The target was a bacterial GyrI-like domain-containing protein.

Target sequence: MEVKIEKFPPLRVAFVRHVGPYDQCEAAWHKLCSHSEIFGCCSCGDPEQLMIGVCHDDPDVVPPEKIRYDAGVTVSDDFQPPEGVEVQELQGGDYGVIVHYGSYDGLLADYKWFYNEWLPGSGRKARSGPTLEIYRNSPSDTPPEKLETEIRIPLRDA

Starting minibinder sequence: GVEKYLKEIERLVKEYRKNKGNKKLRREIRKKIIDLMIEILEKGLATEESVERIYKLIRKTGDNLLYFAFYFLFRKKFGKGIPKLWKQ

This is the structural model for those sequences.
């Protein structure tokens, strides 16, 4: 498994928060997608919008009923959220980047490998802040074994 | 019925495809297609048949955001009942 260290700009994300086990977030995504204005908000010249999961809590530490996950889409600086949708800014800087190939059930193993195996030998330290899941393709047209999820784990600057 | 919505989605998909490189117009079209899908769902017009027909139309766009919106809008109503629409 390969980790690339990349520097990213800050991201503005329109989101609906799910509180509870990470695998029960579908209602938050449905609520987000019911606001079509989110998907048309980017101005000319903006980068393509990203479907992004914002994972705030370590499931090994935080009780399942308190886990926070945000179902989100990147939006422009001037986007005004409708009622029921919030906006946050995700910090820019250095991230460890993994691309997960396969079912979402395998994502936890990648996180554990990163923190237990890669990070200690990397010379880098984790930064506080959420980990990010960028969903590169859709389950509507992609079988589970072909899904591609980009994981971004925040690092302290070198 | 659902036919008027499907005809409008088809018209919008054709316009989307004709306007490669016009990012602003494509974003506006995406929003309009999502609005129609929401309306189909709200009016109780979503069936396995109509949802499959929507997918066959929108897959011609190549628009990943539209595919995600389609998935999450209709999956909750049908749960595991939505047909598998994988390309392979």
């Amino acid at each position: 498994m390969e980790v690339k260290i990349e520097k990213f700009p800050p991201l503005r994300v329109a989101f609906v928060r799910h509180v509870g086990p990470y695998d029960q977030c579908e209602a938050a995504w449905h609520k987000l997608c019911s606001h079509s204005e989110i998907f048309g908000c980017c101005s000319c010249g903006d980068p393509e919008q990203l479907m992004i999961g914002v994972c705030h809590d370590d499931p090994d530490v935080v009780p399942p009923e308190k886990i926070r996950y945000d179902a989100g889409v990147t939006v422009s600086d001037d986007f005004q959220p409708p009622e029921g949708v919030e906006v946050q800014e995700l910090q820019g800087g250095d991230y460890g980047v993994i691309v997960h190939y396969g079912s979402y059930d395998g994502l936890l193993a990648d996180y554990k490998w990163f923190y237990n195996e890669w990070l200690p030998g990397s010379g880098r330290k984790a930064r506080s802040g959420p980990t990010l899941e960028i969903y590169r393709n859709s389950p509507s047209d992609t079988p589970p074994e072909k899904l591609e999820t980009e994981i971004r784990i925040p690092l302290r600057d070198a | 019925g659902v036919e008027k919505y499907l005809k409008e989605i088809e018209r919008l998909v054709k316009e989307y495809r004709k306007n490669k490189g016009n990012k602003k117009l494509r974003r506006e079209i995406r929003k309009k297609i999502i609005d129609l899908m929401i309306e189909i769902l709200e009016k109780g017009l979503a069936t396995e048949e109509s949802v499959e027909r929507i997918y066959k139309l929108i897959r011609k766009t190549g628009d990943n955001l539209l595919y995600f919106a389609f998935y999450f809008l209709f999956r909750k109503k049908f749960g595991k009942g939505i047909p598998k629409l994988w390309k392979q």

All structures and changes in binding described here were computed, with nothing measured in the lab.

W86P, in the binder's C-terminal loop, left predicted affinity about the same. Trp86 had hydrogen-bonded to the backbone of target Pro139 and packed against the stretch from Asp141 to Pro144. The pose shifted, and Pro86 only grazed target Tyr22. The tryptophan's contacts appeared dispensable, but the starting design remained the reference.

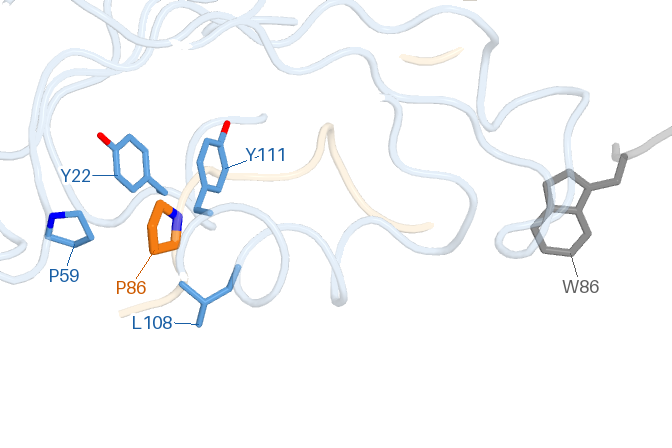
W86P near target Tyr22, Pro59, Leu108 and Tyr111, with the old binder laid onto the new pose, the old side chain gray, the new one orange and target residues blue. Throughout, dashed lines are the polar contacts of just the one model drawn; only those that persist from model to model count as bonds in the text.

K76F, in the binder's fourth helix, was predicted to be harmless. Lys76 had packed against target His30, and the phenylalanine touched both His30 and Ala27. The backbone of binder Phe72 also gained a hydrogen bond to His30. The added contact brought no clear benefit, and the mutation was not kept.

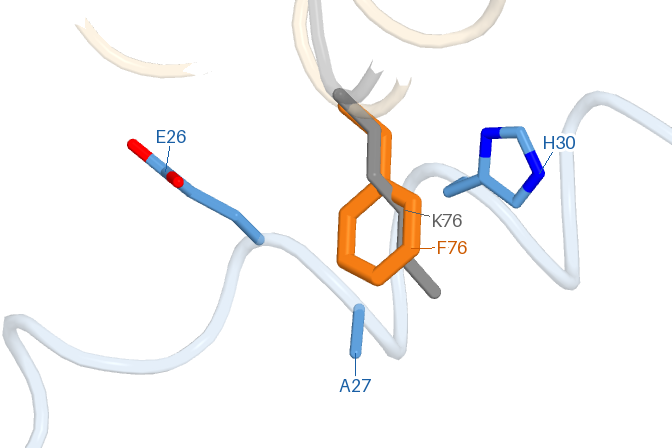
K76F with target Glu26, Ala27 and His30.

With R27E, in the binder's second helix, the variant performed much like the reference in silico. Arg27 had packed on Gly40 and Cys42 in a target loop and hydrogen-bonded to the backbone of Cys42 and Ser43. Glutamate retained only the Gly40 contact. Binder Lys23 picked up a hydrogen bond to the backbone of target Asp46, which may have offset the loss.

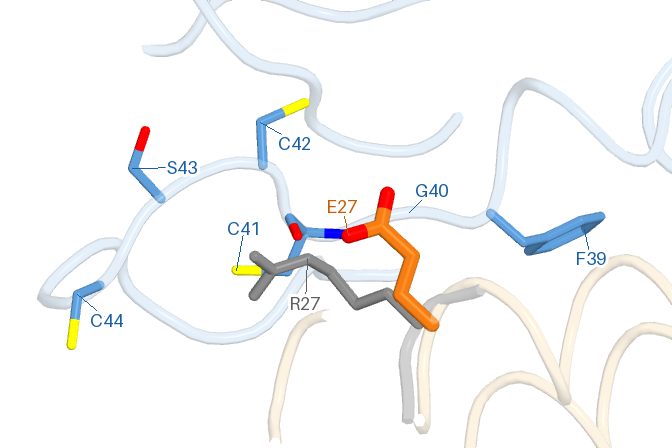
R27E with the target loop from Phe39 to Cys44.

W86A made no appreciable difference to predicted affinity. Alanine had no stable contact with the target, giving up the tryptophan's hydrogen bond and packing along Pro139 to Pro144. As with proline, the result suggested that the binder's tail contributed little.

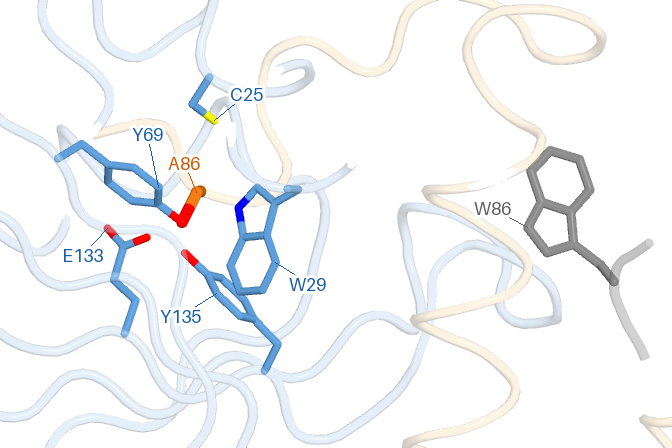
W86A with target Cys25, Trp29, Tyr69, Glu133 and Tyr135, the old binder laid onto the new pose.

F72H, in the binder's fourth helix, increased predicted affinity. Phe72 had lain against Glu26, Trp29 and Cys33 of a target helix, and histidine kept the latter two. Binder Leu73 gained packing on target Ser34, and binder Trp86 on target Ser140. A smaller, more polar ring may have suited a site with both aromatic and charged neighbours. This variant became the reference.

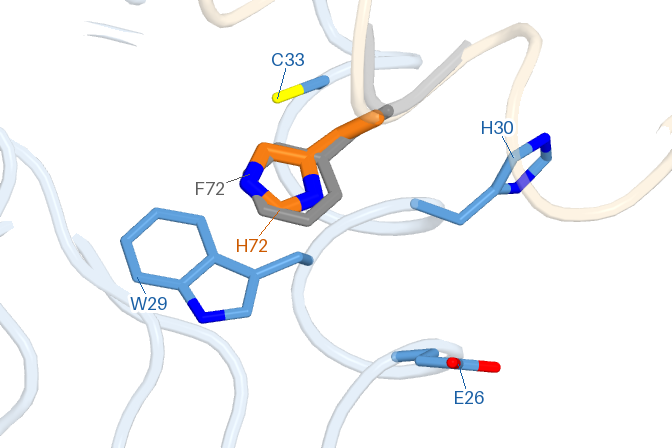
F72H with target Glu26, Trp29, His30 and Cys33.

L73E, at the next binder position, was predicted to be very harmful. Leu73 had packed on target Cys33 and Ser34, with its backbone hydrogen-bonded to target His30. The glutamate variant could not be placed reliably on the target, so its contacts were unknown. Forcing a charge against the largely nonpolar cysteine was a plausible cause, and leucine stayed.

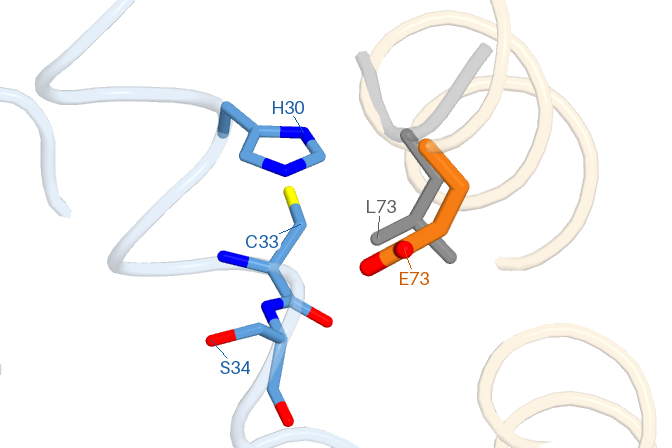
L73E with target His30, Cys33 and Ser34.

F68L, also in the fourth helix, gave a comparable predicted binder. Phe68 had packed on target Met51, Tyr135, Asn137 and Ser138, and leucine reached all but Asn137. Binder His72 gained a hydrogen bond to target Glu26, while binder Leu73 lost touch with Ser34. An aliphatic side chain seemed to cover this patch adequately, but the reference was unchanged.

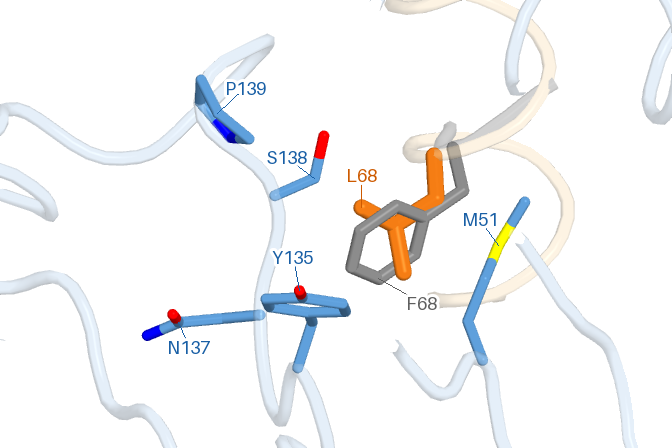
F68L with target Met51, Tyr135, Asn137, Ser138 and Pro139.

The modelled interface improved with Y67P, near the start of the binder's fourth helix. Proline preserved the backbone hydrogen bonds to target Ser138 and Ser140 but lost the tyrosine's packing on Asp141. New hydrogen bonds linked binder Tyr55 to Asp141, and binder Arg27 and Asn64 to the backbone of target Asp46 and Gln49, respectively. Binder Ala69 and Leu73 lost contact with target Phe39 and Ser34. Proline is often accommodated in a helix's first turn, and it may have stiffened this segment or made room around Asp141. Y67P joined F72H in the reference.

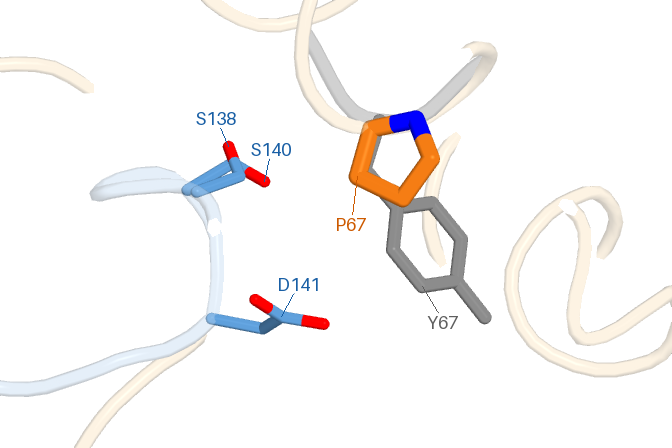
Y67P with target Ser138, Ser140 and Asp141.

R27L was predicted to be neutral. In the reference, binder Arg27 had packed on target Gly40 and Cys42 and hydrogen-bonded to the backbone of Ser43, Asp46 and Pro47. Leucine merely touched Cys42. Binder Lys23 again bonded to the Asp46 backbone, and binder Trp86 bonded to that of target Ser140. The arginine's network appeared replaceable, though the substitution offered no gain.

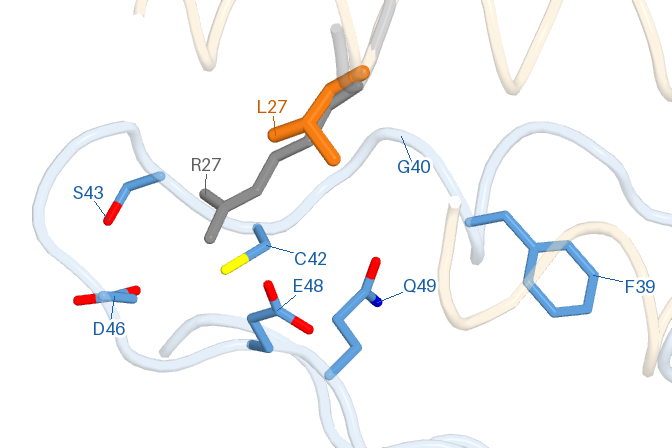
R27L with target Phe39, Gly40, Cys42, Ser43, Asp46, Glu48 and Gln49.

Predicted affinity decreased sharply with L73V. Valine packed on target Cys33 just as the binder's leucine had, so the contacts did not explain the drop. Valine is shorter and, being branched at the beta carbon, less favourable in a helix. Together with L73E, this suggested that the position needed leucine's reach and shape as well as its nonpolar character.

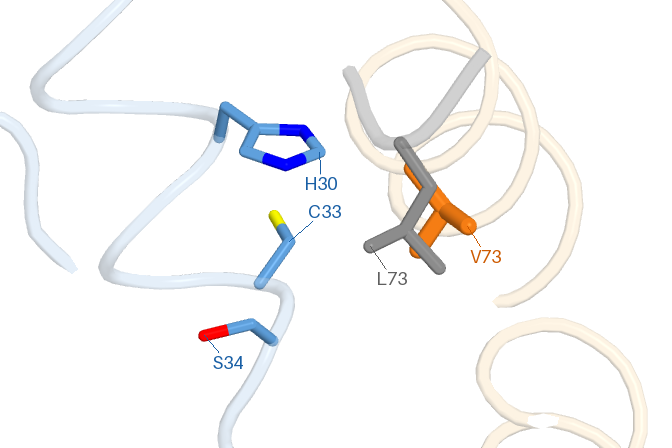
L73V with target His30, Cys33 and Ser34.

F68Y underperformed the reference in silico. The binder's new tyrosine met the same target residues as phenylalanine: Met51, Tyr135, Asn137 and Ser138. Its hydroxyl found no hydrogen-bond partner on the target. Since leucine had been tolerated, the extra length or polarity was the likely liability.

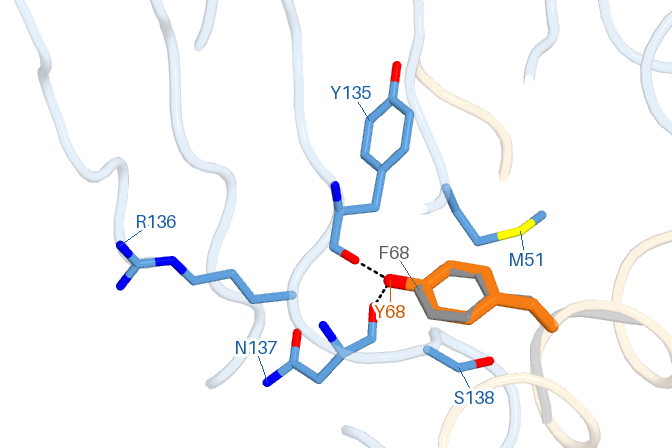
F68Y with target Met51 and Tyr135 to Ser138.

R30K, in the binder's second helix, produced a far poorer predicted binder. Arg30 had packed on target Phe39 and hydrogen-bonded to both its backbone and target Gln49. Lysine held no lasting contact, and binder Asn64 also lost its bond to the Gln49 backbone. Small gains elsewhere, including binder Ala69 against Phe39, did not compensate. Because the charge was conserved, the loss pointed to arginine's long, flat guanidinium group, which can donate hydrogen bonds in several directions.

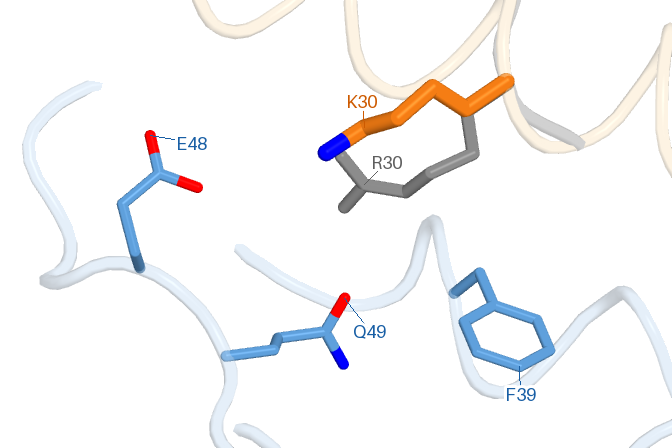
R30K with target Phe39, Glu48 and Gln49.

R27K left predicted affinity essentially unchanged, although the pose shifted. The binder's lysine kept the packing on target Gly40 and Cys42 but none of arginine's hydrogen bonds to the loop backbone. Acidic, nonpolar and basic replacements had now all been tolerated here, in contrast to the sensitivity of nearby Arg30.

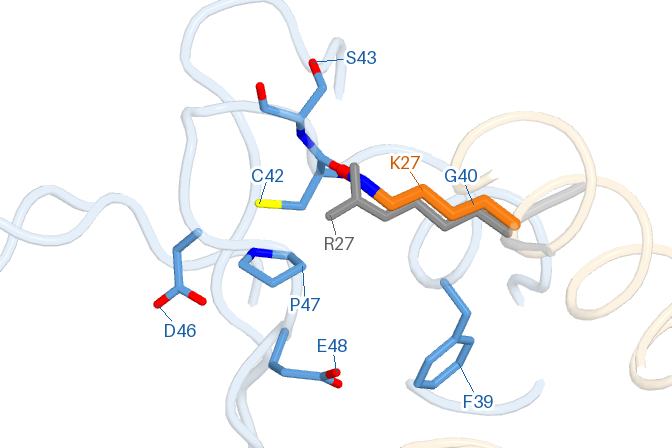
R27K with target Phe39, Gly40, Cys42, Ser43, Asp46, Pro47 and Glu48.

The modelled interface deteriorated greatly with H72L. Like the binder's histidine, leucine touched target Trp29 and Cys33, but the binder settled in a different pose. The identity of the contacts alone did not account for the loss. Given the earlier result with phenylalanine, the site seemed to prefer a flat ring, particularly a small polar one, to a branched aliphatic group.

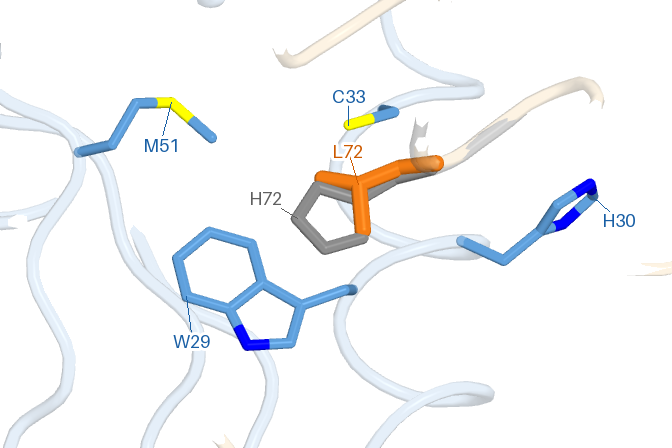
H72L with target Trp29, His30, Cys33 and Met51.

A69T, in the binder's fourth helix, was predicted to be helpful. Ala69 had only brushed target Cys33, whereas threonine packed against both Cys33 and Phe39. Binder Asn64 also gained packing on target Glu48. The modestly larger side chain probably filled space that alanine had left open. A69T was carried forward with F72H and Y67P.

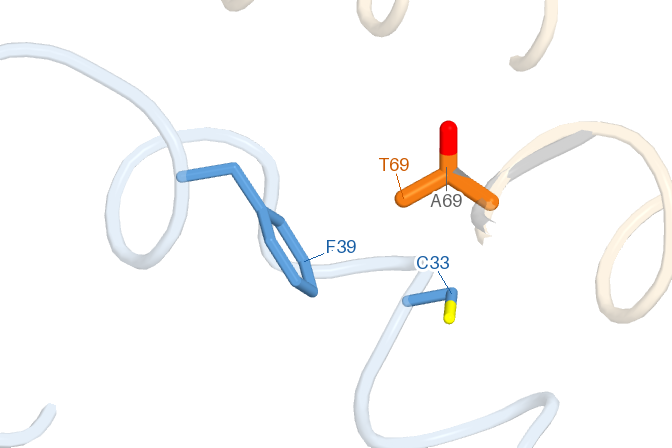
A69T with target Cys33 and Phe39.

K76M performed on a par with the new reference in silico. Binder Lys76 had no consistent target contact at this stage, and methionine lay against target Glu26, Ala27 and His30. As with phenylalanine, extra packing here did not translate into a better prediction, and lysine was retained.

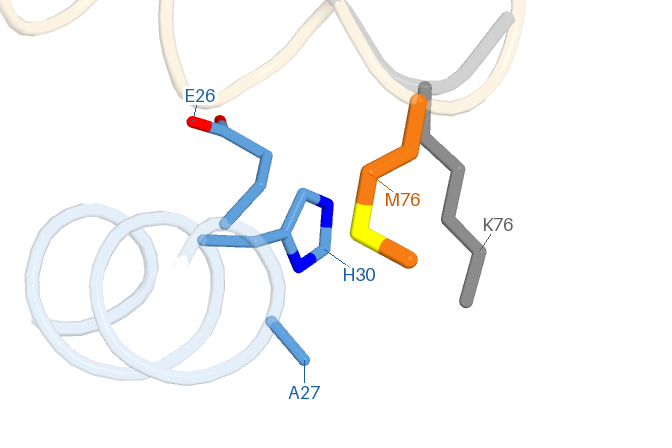
K76M with target Glu26, Ala27 and His30.

I34V, in the binder's second helix, decreased predicted affinity. Both side chains packed on target Ser36 and Phe39, and the variant even gained a hydrogen bond from binder Trp86 to the backbone of target Pro139. Valine lacks one carbon of isoleucine, so looser packing against Phe39 was a possible explanation, though the contacts did not establish it. Isoleucine stayed.

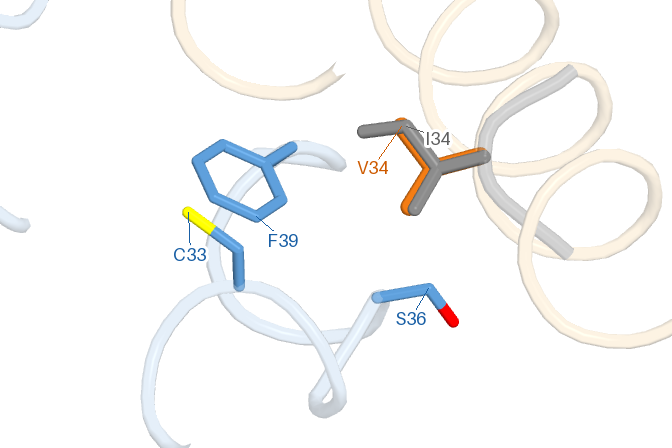
I34V with target Cys33, Ser36 and Phe39.

The best design combined Y67P, A69T and F72H. It was a far better predicted binder than the starting design, and its interface was modelled with confidence.

Final sequence: GVEKYLKEIERLVKEYRKNKGNKKLRREIRKKIIDLMIEILEKGLATEESVERIYKLIRKTGDNLLPFTFYHLFRKKFGKGIPKLWKQ

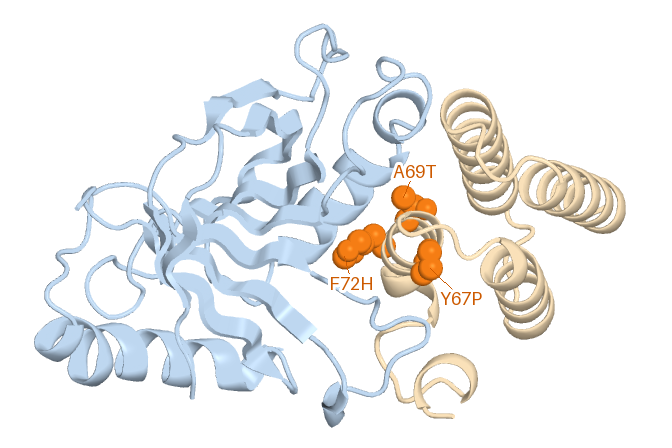
The whole final complex, with the target pale blue, the binder pale orange and side chains that differ from the start as orange spheres.

Taken together, the predictions favoured a close fit of the binder's second and fourth helices around target Trp29, Cys33 and Phe39. On the binder, that meant arginine at 30 to bridge target Phe39 and Gln49, isoleucine at 34 against Phe39, threonine at 69 against Cys33 and Phe39, histidine at 72 beside Trp29, and leucine at 73 on Cys33. Toward the other side of the interface, they favoured phenylalanine or leucine at 68 against target Met51 and Tyr135, and proline at 67, with its backbone bonded to target Ser138 and Ser140.

Binder positions 27, 76 and 86 accepted every replacement tried, so contacts there appeared to matter little. The changes to avoid, by these predictions, were lysine at 30, leucine at 72 and glutamate or valine at 73, followed by valine at 34 and tyrosine at 68. Several of these looked conservative and touched the same target residues as before, suggesting that the centre of this site rewarded exact side-chain shape more than added contact.